Mutations in a nanobody designed against a bacterial FMN-binding protein

An arginine projects from a β-strand of this gammaproteobacterial FMN-binding protein, placing a positive charge between two hydrophobic neighbors in the sequence. It marks the site approached by the binder, a 126-residue nanobody. All structures and binding outcomes described here are computational predictions, and none has been measured.

Target sequence: MVREILGHKLGALRVRYWPRNGRSAWILEETGKEQPITVGLVVENGRLLRLSVLIYRESRGDEVRHPFFTDQFKGARLNGTRLDRSIDGVSGATLSVRALTRLAALALYFAGELP

Starting binder sequence: QVQLQESGGGLVQAGGSLRLSCAASGGTISRYGLAWFRQAPGKAREFAAGITWDGRYTDYEDSVKGRFTISRDNAKNTMYLQMNSLKPEDTAVYYCAATRGPGNIIFVNDPGYSYWGKGTQVTVSS

Predicted complex (target, then binder):
């Protein structure tokens, strides 16, 4: 499942996790083009409440940090290995958009796997 | 319920070595991700080292990287922490922990772990 969501074999996945009364917060990382992107995610009842780009290390595509992009993830659910919606991209940031979309799906998956 | 028990702590001179063990009972740890945390006097408990369920991947806090080695022996239902080149700042109670979450994840904070040992004291004298 994790490999299917990420589109590559999982290495060590270093994760911070905070459960709170049916809601959970996650800090996950995935490489965009060349550098890792650190992303915060909040999940509740199988829905993504929030996606925040915490650290962005690339010289291009910083627009993915802006709410006009990140707000697209609000309310998303996992359908199989993909989100239940299309995420409109950002010109010049295709790999970063892909990474963020994959991390959103991954957080939803992890939240559903924990009691 | 899995129960965890640390052993191997004690007093050691700076520069010395210790090997901690974490024995599990009441169930197998073979599918769990495992970690060592430590708590120095007056400080919050902090992640020291983690290992995936199959032992393929490990992670370390920067302050112990290169000096500490986490390992596991699923056949013996036991995890280990080899601590070399010990420093006075390594003085702490060391806890082993196991997660019921996906075993291919290394959680680096306390809420990721469901089972905890009682801790073993390590004291490093100057």
């Amino acid at each position: 499942m994790v490999r299917e969501i990420l589109g590559h074999k999982l290495g060590a996945l270093r994760v911070r996790y905070w459960p709170r009364n049916g809601r959970s917060a996650w800090i996950l990382e995935e490489t965009g083009k060349e550098q890792p992107i650190t992303v915060g995610l909040v999940v509740e009842n199988g829905r993504l409440l929030r996606l925040s780009v915490l650290i962005y290390r690339e010289s291009r595509g910083d627009e993915v940090r802006h709410p006009f992009f990140t707000d697209q993830f609000k309310g998303a659910r996992l359908n199989g290995t993909r989100l239940d919606r299309s995420i409109d991209g950002v010109s010049g940031a295709t790999l970063s958009v892909r990474a963020l979309t994959r991390l959103a799906a991954l957080a939803l998956y992890f939240a559903g796997e924990l009691p | 319920q899995v129960q965890l028990q640390e052993s191997g702590g004690g007093l050691v001179q700076a520069g010395g070595s210790l090997r901690l063990s974490c024995a599990a009972s009441g169930g197998t740890i073979s599918r769990y991700g495992l970690a060592w945390f430590r708590q120095a006097p007056g400080k919050a408990r902090e992640f020291a080292a983690g290992i995936t369920w199959d032992g393929r991947y490990t992670d370390y806090e920067d302050s112990v990287k290169g000096r500490f080695t986490i390992s596991r022996d699923n056949a013996k239902n036991t995890m280990y922490l080899q601590m070399n080149s010990l420093k006075p700042e390594d003085t702490a109670v060391y806890y082993c922990a196991a997660t019921r979450g996906p075993g291919n994840i290394i959680f680096v904070n306390d809420p990721g772990y469901s089972y905890w040992g009682k801790g073993t004291q390590v004291t490093v004298s100057s």

Numbering is sequential along each chain, not by an antibody scheme. The arginine is target Arg14, and in the starting model it forms a salt bridge with binder Asp59 in CDR2. Binder CDR3 runs alongside the same strand, with Ile106 and Val108 making backbone hydrogen bonds to it. Target Phe110 and Leu114 lie on a nearby helix. Each mutant is made from the best design so far and compared with it.

G33A and P102R, when placed in the starting design, are predicted to shift binding unfavorably. Binder Gly33 in CDR1 has no steady target contact, while Pro102 in CDR3 rests on target Phe110. The mutant cannot be placed reliably on the target, so its new contacts are unknown. Replacing glycine and proline may change the shapes of both loops, but the two effects cannot be separated.

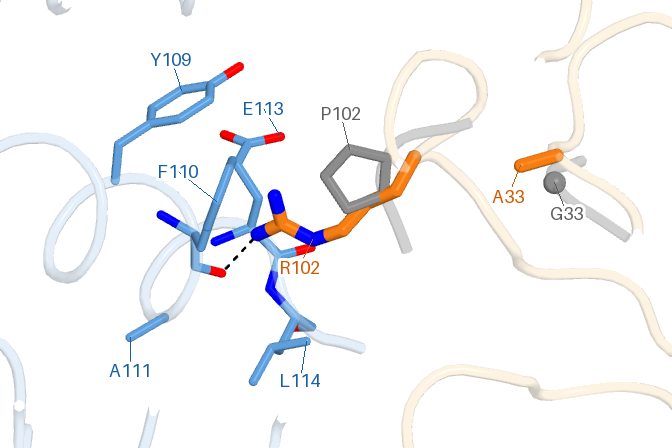
Close-up of P102R and G33A near target Phe110, Glu113 and Leu114, with old side chains gray, new ones orange and target residues blue. In every panel, a dashed line is a polar contact in that particular model; the discussion ignores those that don't recur across predictions.

In the R56P, P102K and I105L mutant, the binder's predicted hold on the target is weaker. R56P removes a CDR2 positive charge close to target Lys9, which should in principle relieve repulsion, but proline also constrains the backbone. The other mutations alter the residues that cover target Leu13, Val15 and Phe110. No dependable binding geometry emerges to show which change matters.

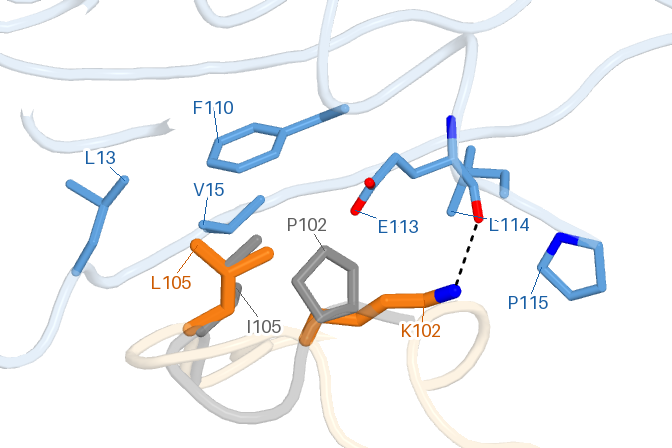
Close-up of I105L and P102K with target Leu13, Val15, Phe110 and Glu113.

Put simply, Y57L, D59R and I105N are expected to make this binder stick much less tightly. Binder Tyr57 originally lies against target Gly11 and Ala12, and leucine lacks its flat ring. D59R turns the salt-bridge partner of target Arg14 into a like charge, and I105N puts a polar amide where isoleucine meets a hydrophobic patch. Each is a plausible cost, although the mutant's position is too uncertain to check.

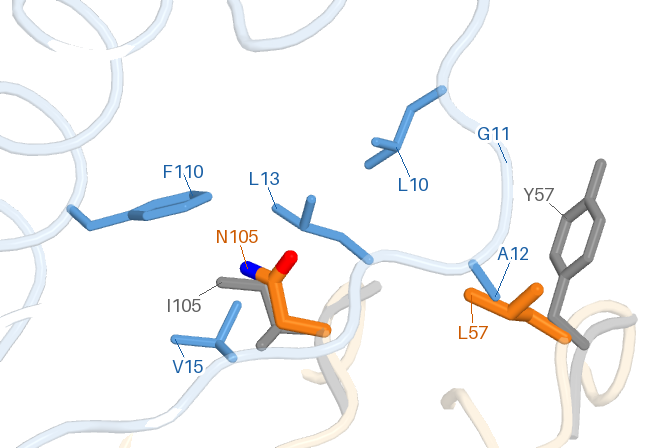
Close-up of I105N and Y57L, laid onto the earlier design's pose, with target Gly11, Ala12, Leu13, Val15 and Phe110.

I105V, V108E and N109F yield a binder that is predicted to grip the target far less firmly. Glutamate at 108 might seem suited to target Arg14 and Arg16, but the valine it replaces meets them through nonpolar packing. Phenylalanine cannot reproduce the hydrogen bond from binder Asn109 to the backbone of target Tyr17. With no settled model of the complex, the share of each mutation, including the conservative I105V, is unknown.

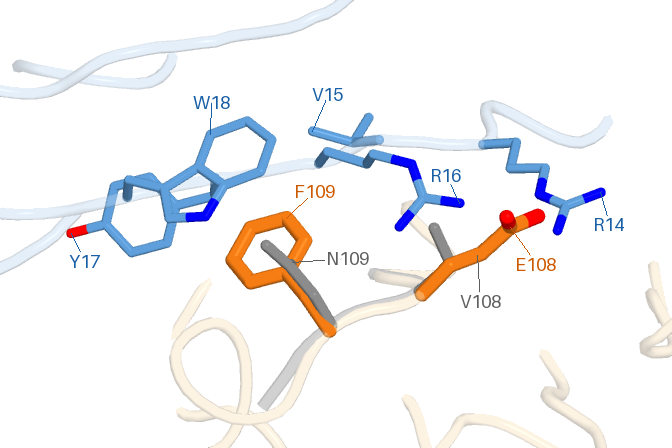
Close-up of N109F and V108E, laid onto the earlier design's pose, with target Arg14, Arg16 and Tyr17.

Once F107L, P111Q and G112R are introduced, the binder is predicted to bind much more loosely. All three CDR3 positions border target Tyr17: Phe107 packs against it and Val15, Pro111 packs against it and Pro19, and Gly112 grazes it. Losing an aromatic ring while adding long polar side chains may spoil this largely nonpolar fit, though the new arrangement is unresolved.

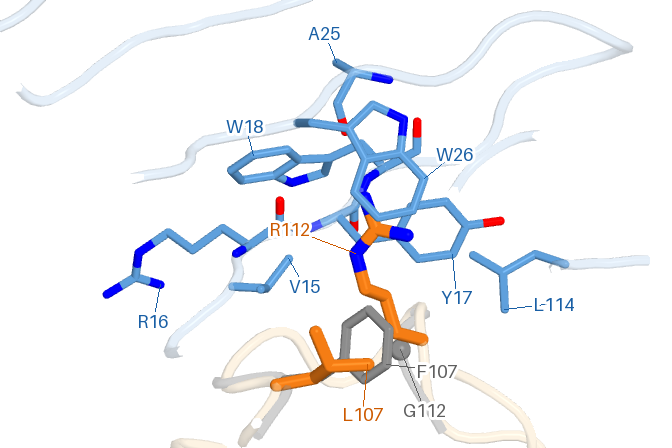
Close-up of F107L and G112R, laid onto the earlier design's pose, with target Val15, Tyr17 and Trp26.

I105E, V108K and P111T, placed in the best design so far, shift predicted binding very unfavorably. A carboxylate replaces the isoleucine on the target's hydrophobic patch, a lysine arrives beside target Arg14 and Arg16, and threonine replaces the proline against target Tyr17. Charge burial and repulsion are reasonable explanations, but the model offers no trustworthy contacts to confirm them.

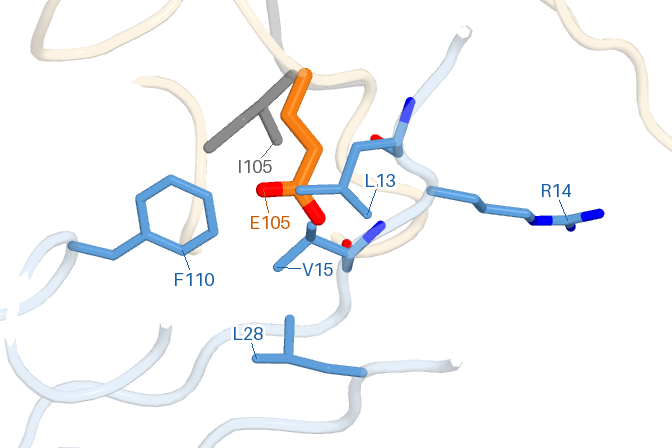
Close-up of I105E, laid onto the earlier design's pose, with target Leu13, Val15, Leu28 and Phe110.

In the I106S mutant, the computed hold on the target is much weaker. Binder Ile106 pairs through its backbone with target Leu13 and Val15, and the mutant no longer docks in a well-defined way. Serine has the same backbone groups, so the loss is presumably indirect. A large hydrophobic side chain may help keep this segment extended and shield its hydrogen bonds from water.

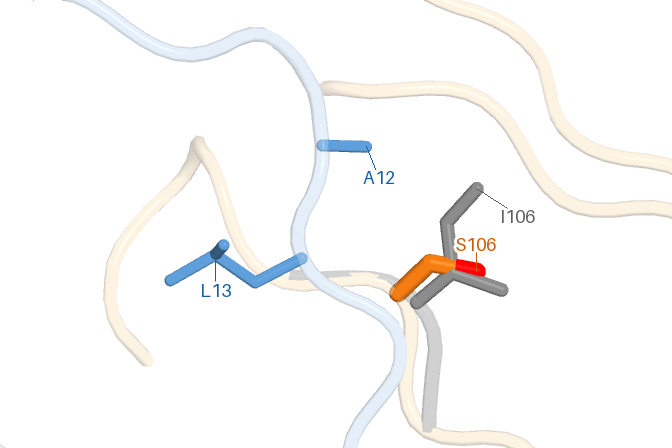
Close-up of I106S with target Ala12 and Leu13.

Put simply, Y57K, I106F and V108F leave this binder sticking about as before in the prediction. Lys57 gives up the tyrosine's contacts with target Gly11 and Ala12 and only brushes Leu10. Phe106 loses the backbone pairing and just reaches target Val15, while Phe108 keeps its backbone bond to Val15 and packs on Arg14, though not Arg16. Binder Tyr60 gains a hydrogen bond and Asp62 a salt bridge to target Arg14, and binder Pro111 exchanges target Pro19 for Trp18. Gains and losses appear to cancel, and the starting design is retained.

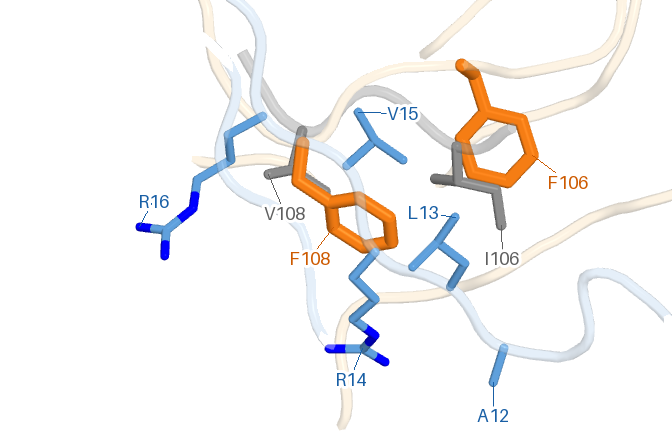
Close-up of V108F and I106F with target Leu13, Arg14, Val15 and Arg16.

R56I and N109G yield a binder expected to grip far less firmly. Isoleucine removes the like charge near target Lys9, but glycine removes the side chain that rests on target Arg16 and bonds to the Tyr17 backbone. The mutant's orientation is uncertain. Loss of that polar anchor is a likely cause, although it is not isolated.

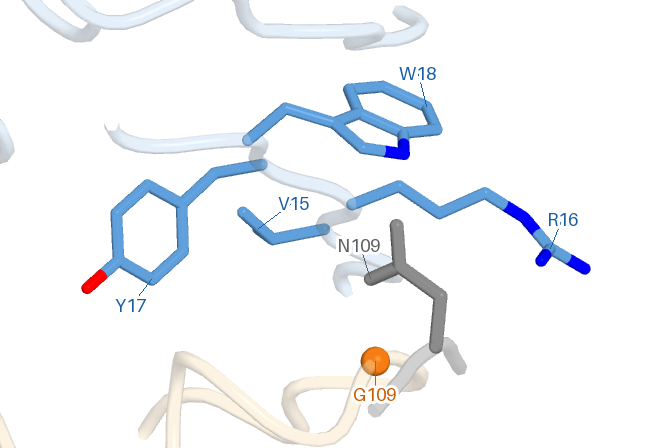
Close-up of N109G with target Arg16, Tyr17 and Trp18.

With F107L and N109V in place, the binder is modelled as binding much more loosely. Leucine offers target Val15 and Tyr17 less surface than phenylalanine, and valine has no side-chain group to bond with the Tyr17 backbone. No convincing complex is obtained, which suggests that at least one of the original CDR3 residues is hard to replace.

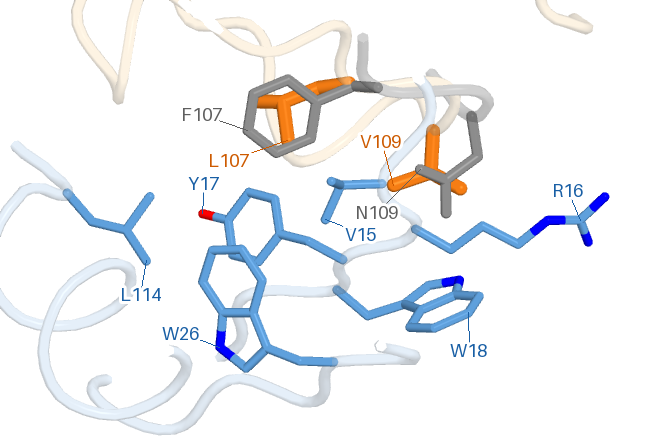
Close-up of F107L and N109V with target Val15, Arg16 and Tyr17.

P111G, when placed in the best design so far, shifts predicted binding favorably. Binder Pro111 packs against target Tyr17 and Pro19, whereas glycine makes only light contact with them. Reduced packing does not explain the gain, though a freer backbone might let CDR3 settle differently. The mutation is carried forward.

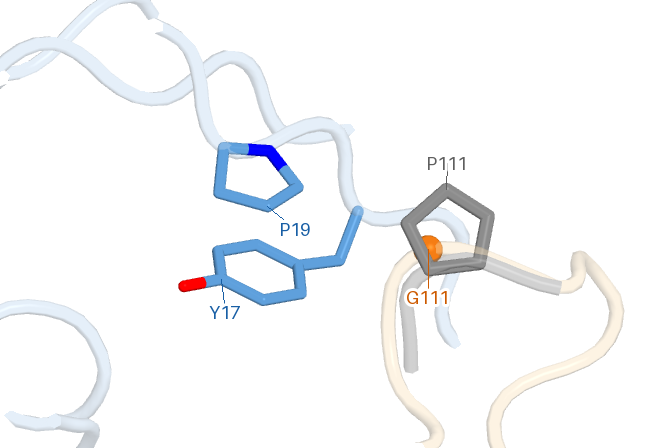
Close-up of P111G with target Tyr17 and Pro19.

In the T99I and G101V mutant, the predicted hold on the target is stronger. Binder Thr99 has no steady contact, but Ile99 reaches the edge of target Leu114, which Val101 touches lightly, as glycine did. Binder Pro102 also gains packing against target Tyr109. The new contacts are modest, so these β-branched residues may act partly by positioning CDR3 against the helix. Both are kept.

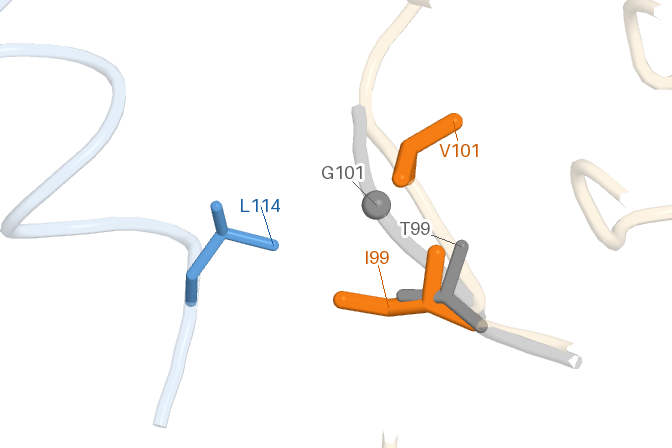
Close-up of T99I and G101V with target Leu114.

Put simply, P102R and I105V are predicted to make this binder stick more tightly. Arg102 has no steady contact, giving up the proline's packing on target Tyr109, Phe110 and Glu113. Val105 reaches target Leu13 as well as Val15 and Phe110, whereas Ile105 in the preceding design meets only the latter pair. Binder Ile99 now packs fully on target Leu114, suggesting a closer seating of the loop. Both mutations appeared earlier in weaker mutants, so those combined results were a poor guide to either one. The pair is carried forward.

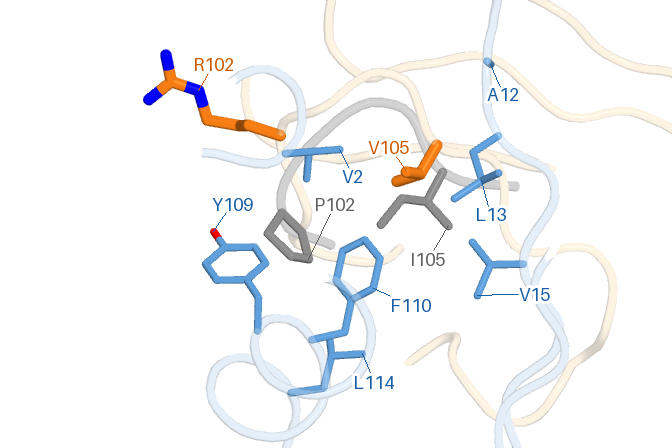
Close-up of I105V and P102R with target Leu13, Val15, Tyr109, Phe110 and Leu114.

V108F, G111P and G112I yield a binder that is computed to grip more firmly. Phe108 preserves the backbone bond to target Val15 and the packing on Arg14 and Arg16, and aromatic rings generally pair well with arginine. The restored Pro111 again packs on target Tyr17 and Pro19, while Ile112 spans Tyr17, Leu114 and Pro115, where glycine only grazed Tyr17. This added coverage seems to outweigh the packing lost between binder Ile106 and target Ala12, and between binder Phe107 and target Tyr17. All three mutations are kept, without any one being shown responsible.

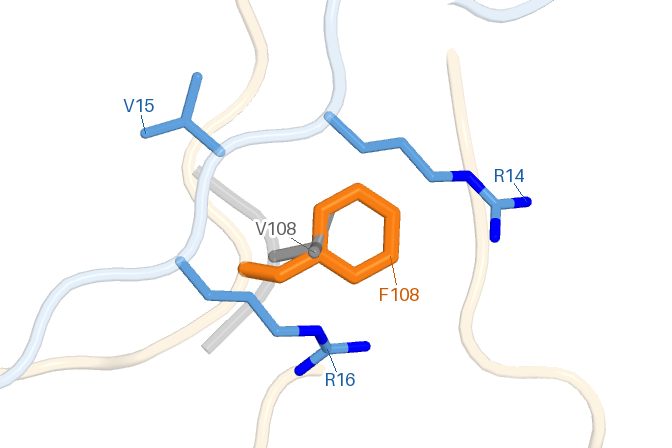
Close-up of V108F with target Arg14, Val15 and Arg16.

Once R100I, V101I and P111S are introduced, the binder is expected to bind far more loosely. Binder Arg100 skims target Leu114 and Val101 now packs against it, so an isoleucine may crowd that spot. Serine replaces the proline against target Tyr17 and Pro19. Because glycine was favorable there earlier, lost proline packing alone is an incomplete explanation, and the mutant has no reliable placement to clarify matters.

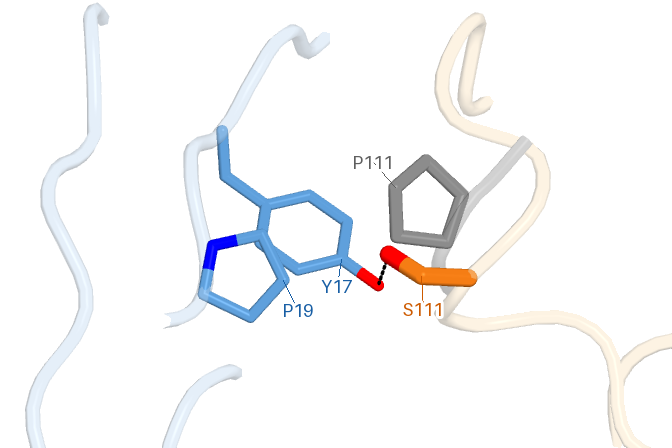
Close-up of P111S with target Tyr17 and Pro19.

Y57H and F108W, placed in the best design so far, shift predicted binding very unfavorably. Both keep an aromatic ring, but histidine is smaller and more polar than the tyrosine on target Gly11 and Ala12, and tryptophan is bulkier than the phenylalanine on Arg14 and Arg16. The complex is poorly defined. An earlier mutant tolerated lysine at 57, which points tentatively to the size of Trp108.

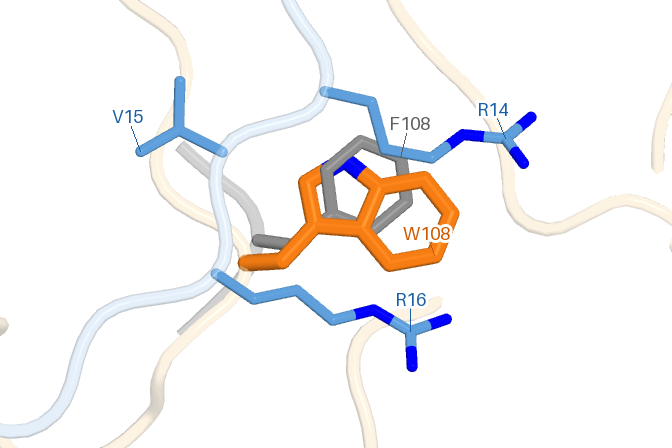
Close-up of F108W with target Arg14, Val15 and Arg16.

In the N109D and I112S mutant, the predicted hold on the target is much weaker. Aspartate could attract target Arg16, but it lacks the amide hydrogens that asparagine can donate to a backbone carbonyl such as that of target Tyr17. Serine strips away the hydrophobic bridge across target Tyr17, Leu114 and Pro115. Either could matter, and the modelling settles on no clear arrangement.

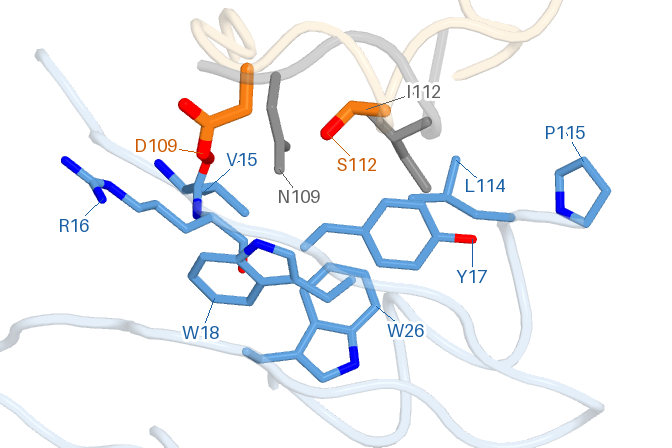
Close-up of N109D and I112S with target Arg16, Tyr17, Leu114 and Pro115.

The best design overall carries T99I, G101V, P102R, I105V, V108F and G112I, with position 111 returned to proline. Its interface is modelled with confidence, and its predicted binding is far better than that of the starting design.

Final binder sequence: QVQLQESGGGLVQAGGSLRLSCAASGGTISRYGLAWFRQAPGKAREFAAGITWDGRYTDYEDSVKGRFTISRDNAKNTMYLQMNSLKPEDTAVYYCAAIRVRGNVIFFNDPIYSYWGKGTQVTVSS

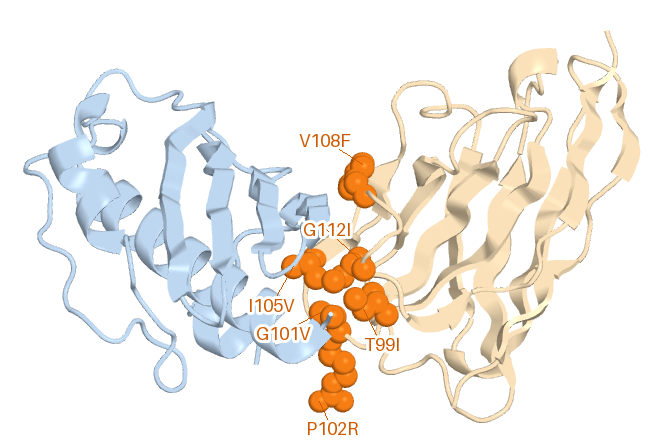
The whole final complex, with the target pale blue, the binder pale orange and the side chains that differ from the start as orange spheres.

The predictions favor a CDR3 that pairs its backbone with target Leu13 and Val15 through binder positions 104, 106 and 108. Position 106 needs a large hydrophobic side chain, on the evidence of the isolated serine mutation. Phenylalanine at 108 suits target Arg14 and Arg16, and asparagine at 109 supplies the bond to the Tyr17 backbone. In CDR2, Asp59 balances target Arg14 and Tyr57 covers Gly11 and Ala12.

The rest of the site favors nonpolar side chains: Val105 on target Leu13 and Phe110, Phe107 on Val15, Phe110 and Leu114, Ile99 and Val101 on Leu114, and Ile112 between Tyr17 and the target's C-terminus. Position 111 accepts proline or glycine, depending on context. The predictions argue against serine at 106 and, less certainly because the mutations came in groups, against polar residues at 105, 111 or 112, leucine at 107, charge or tryptophan at 108, a positive charge at 59, and replacement of Asn109.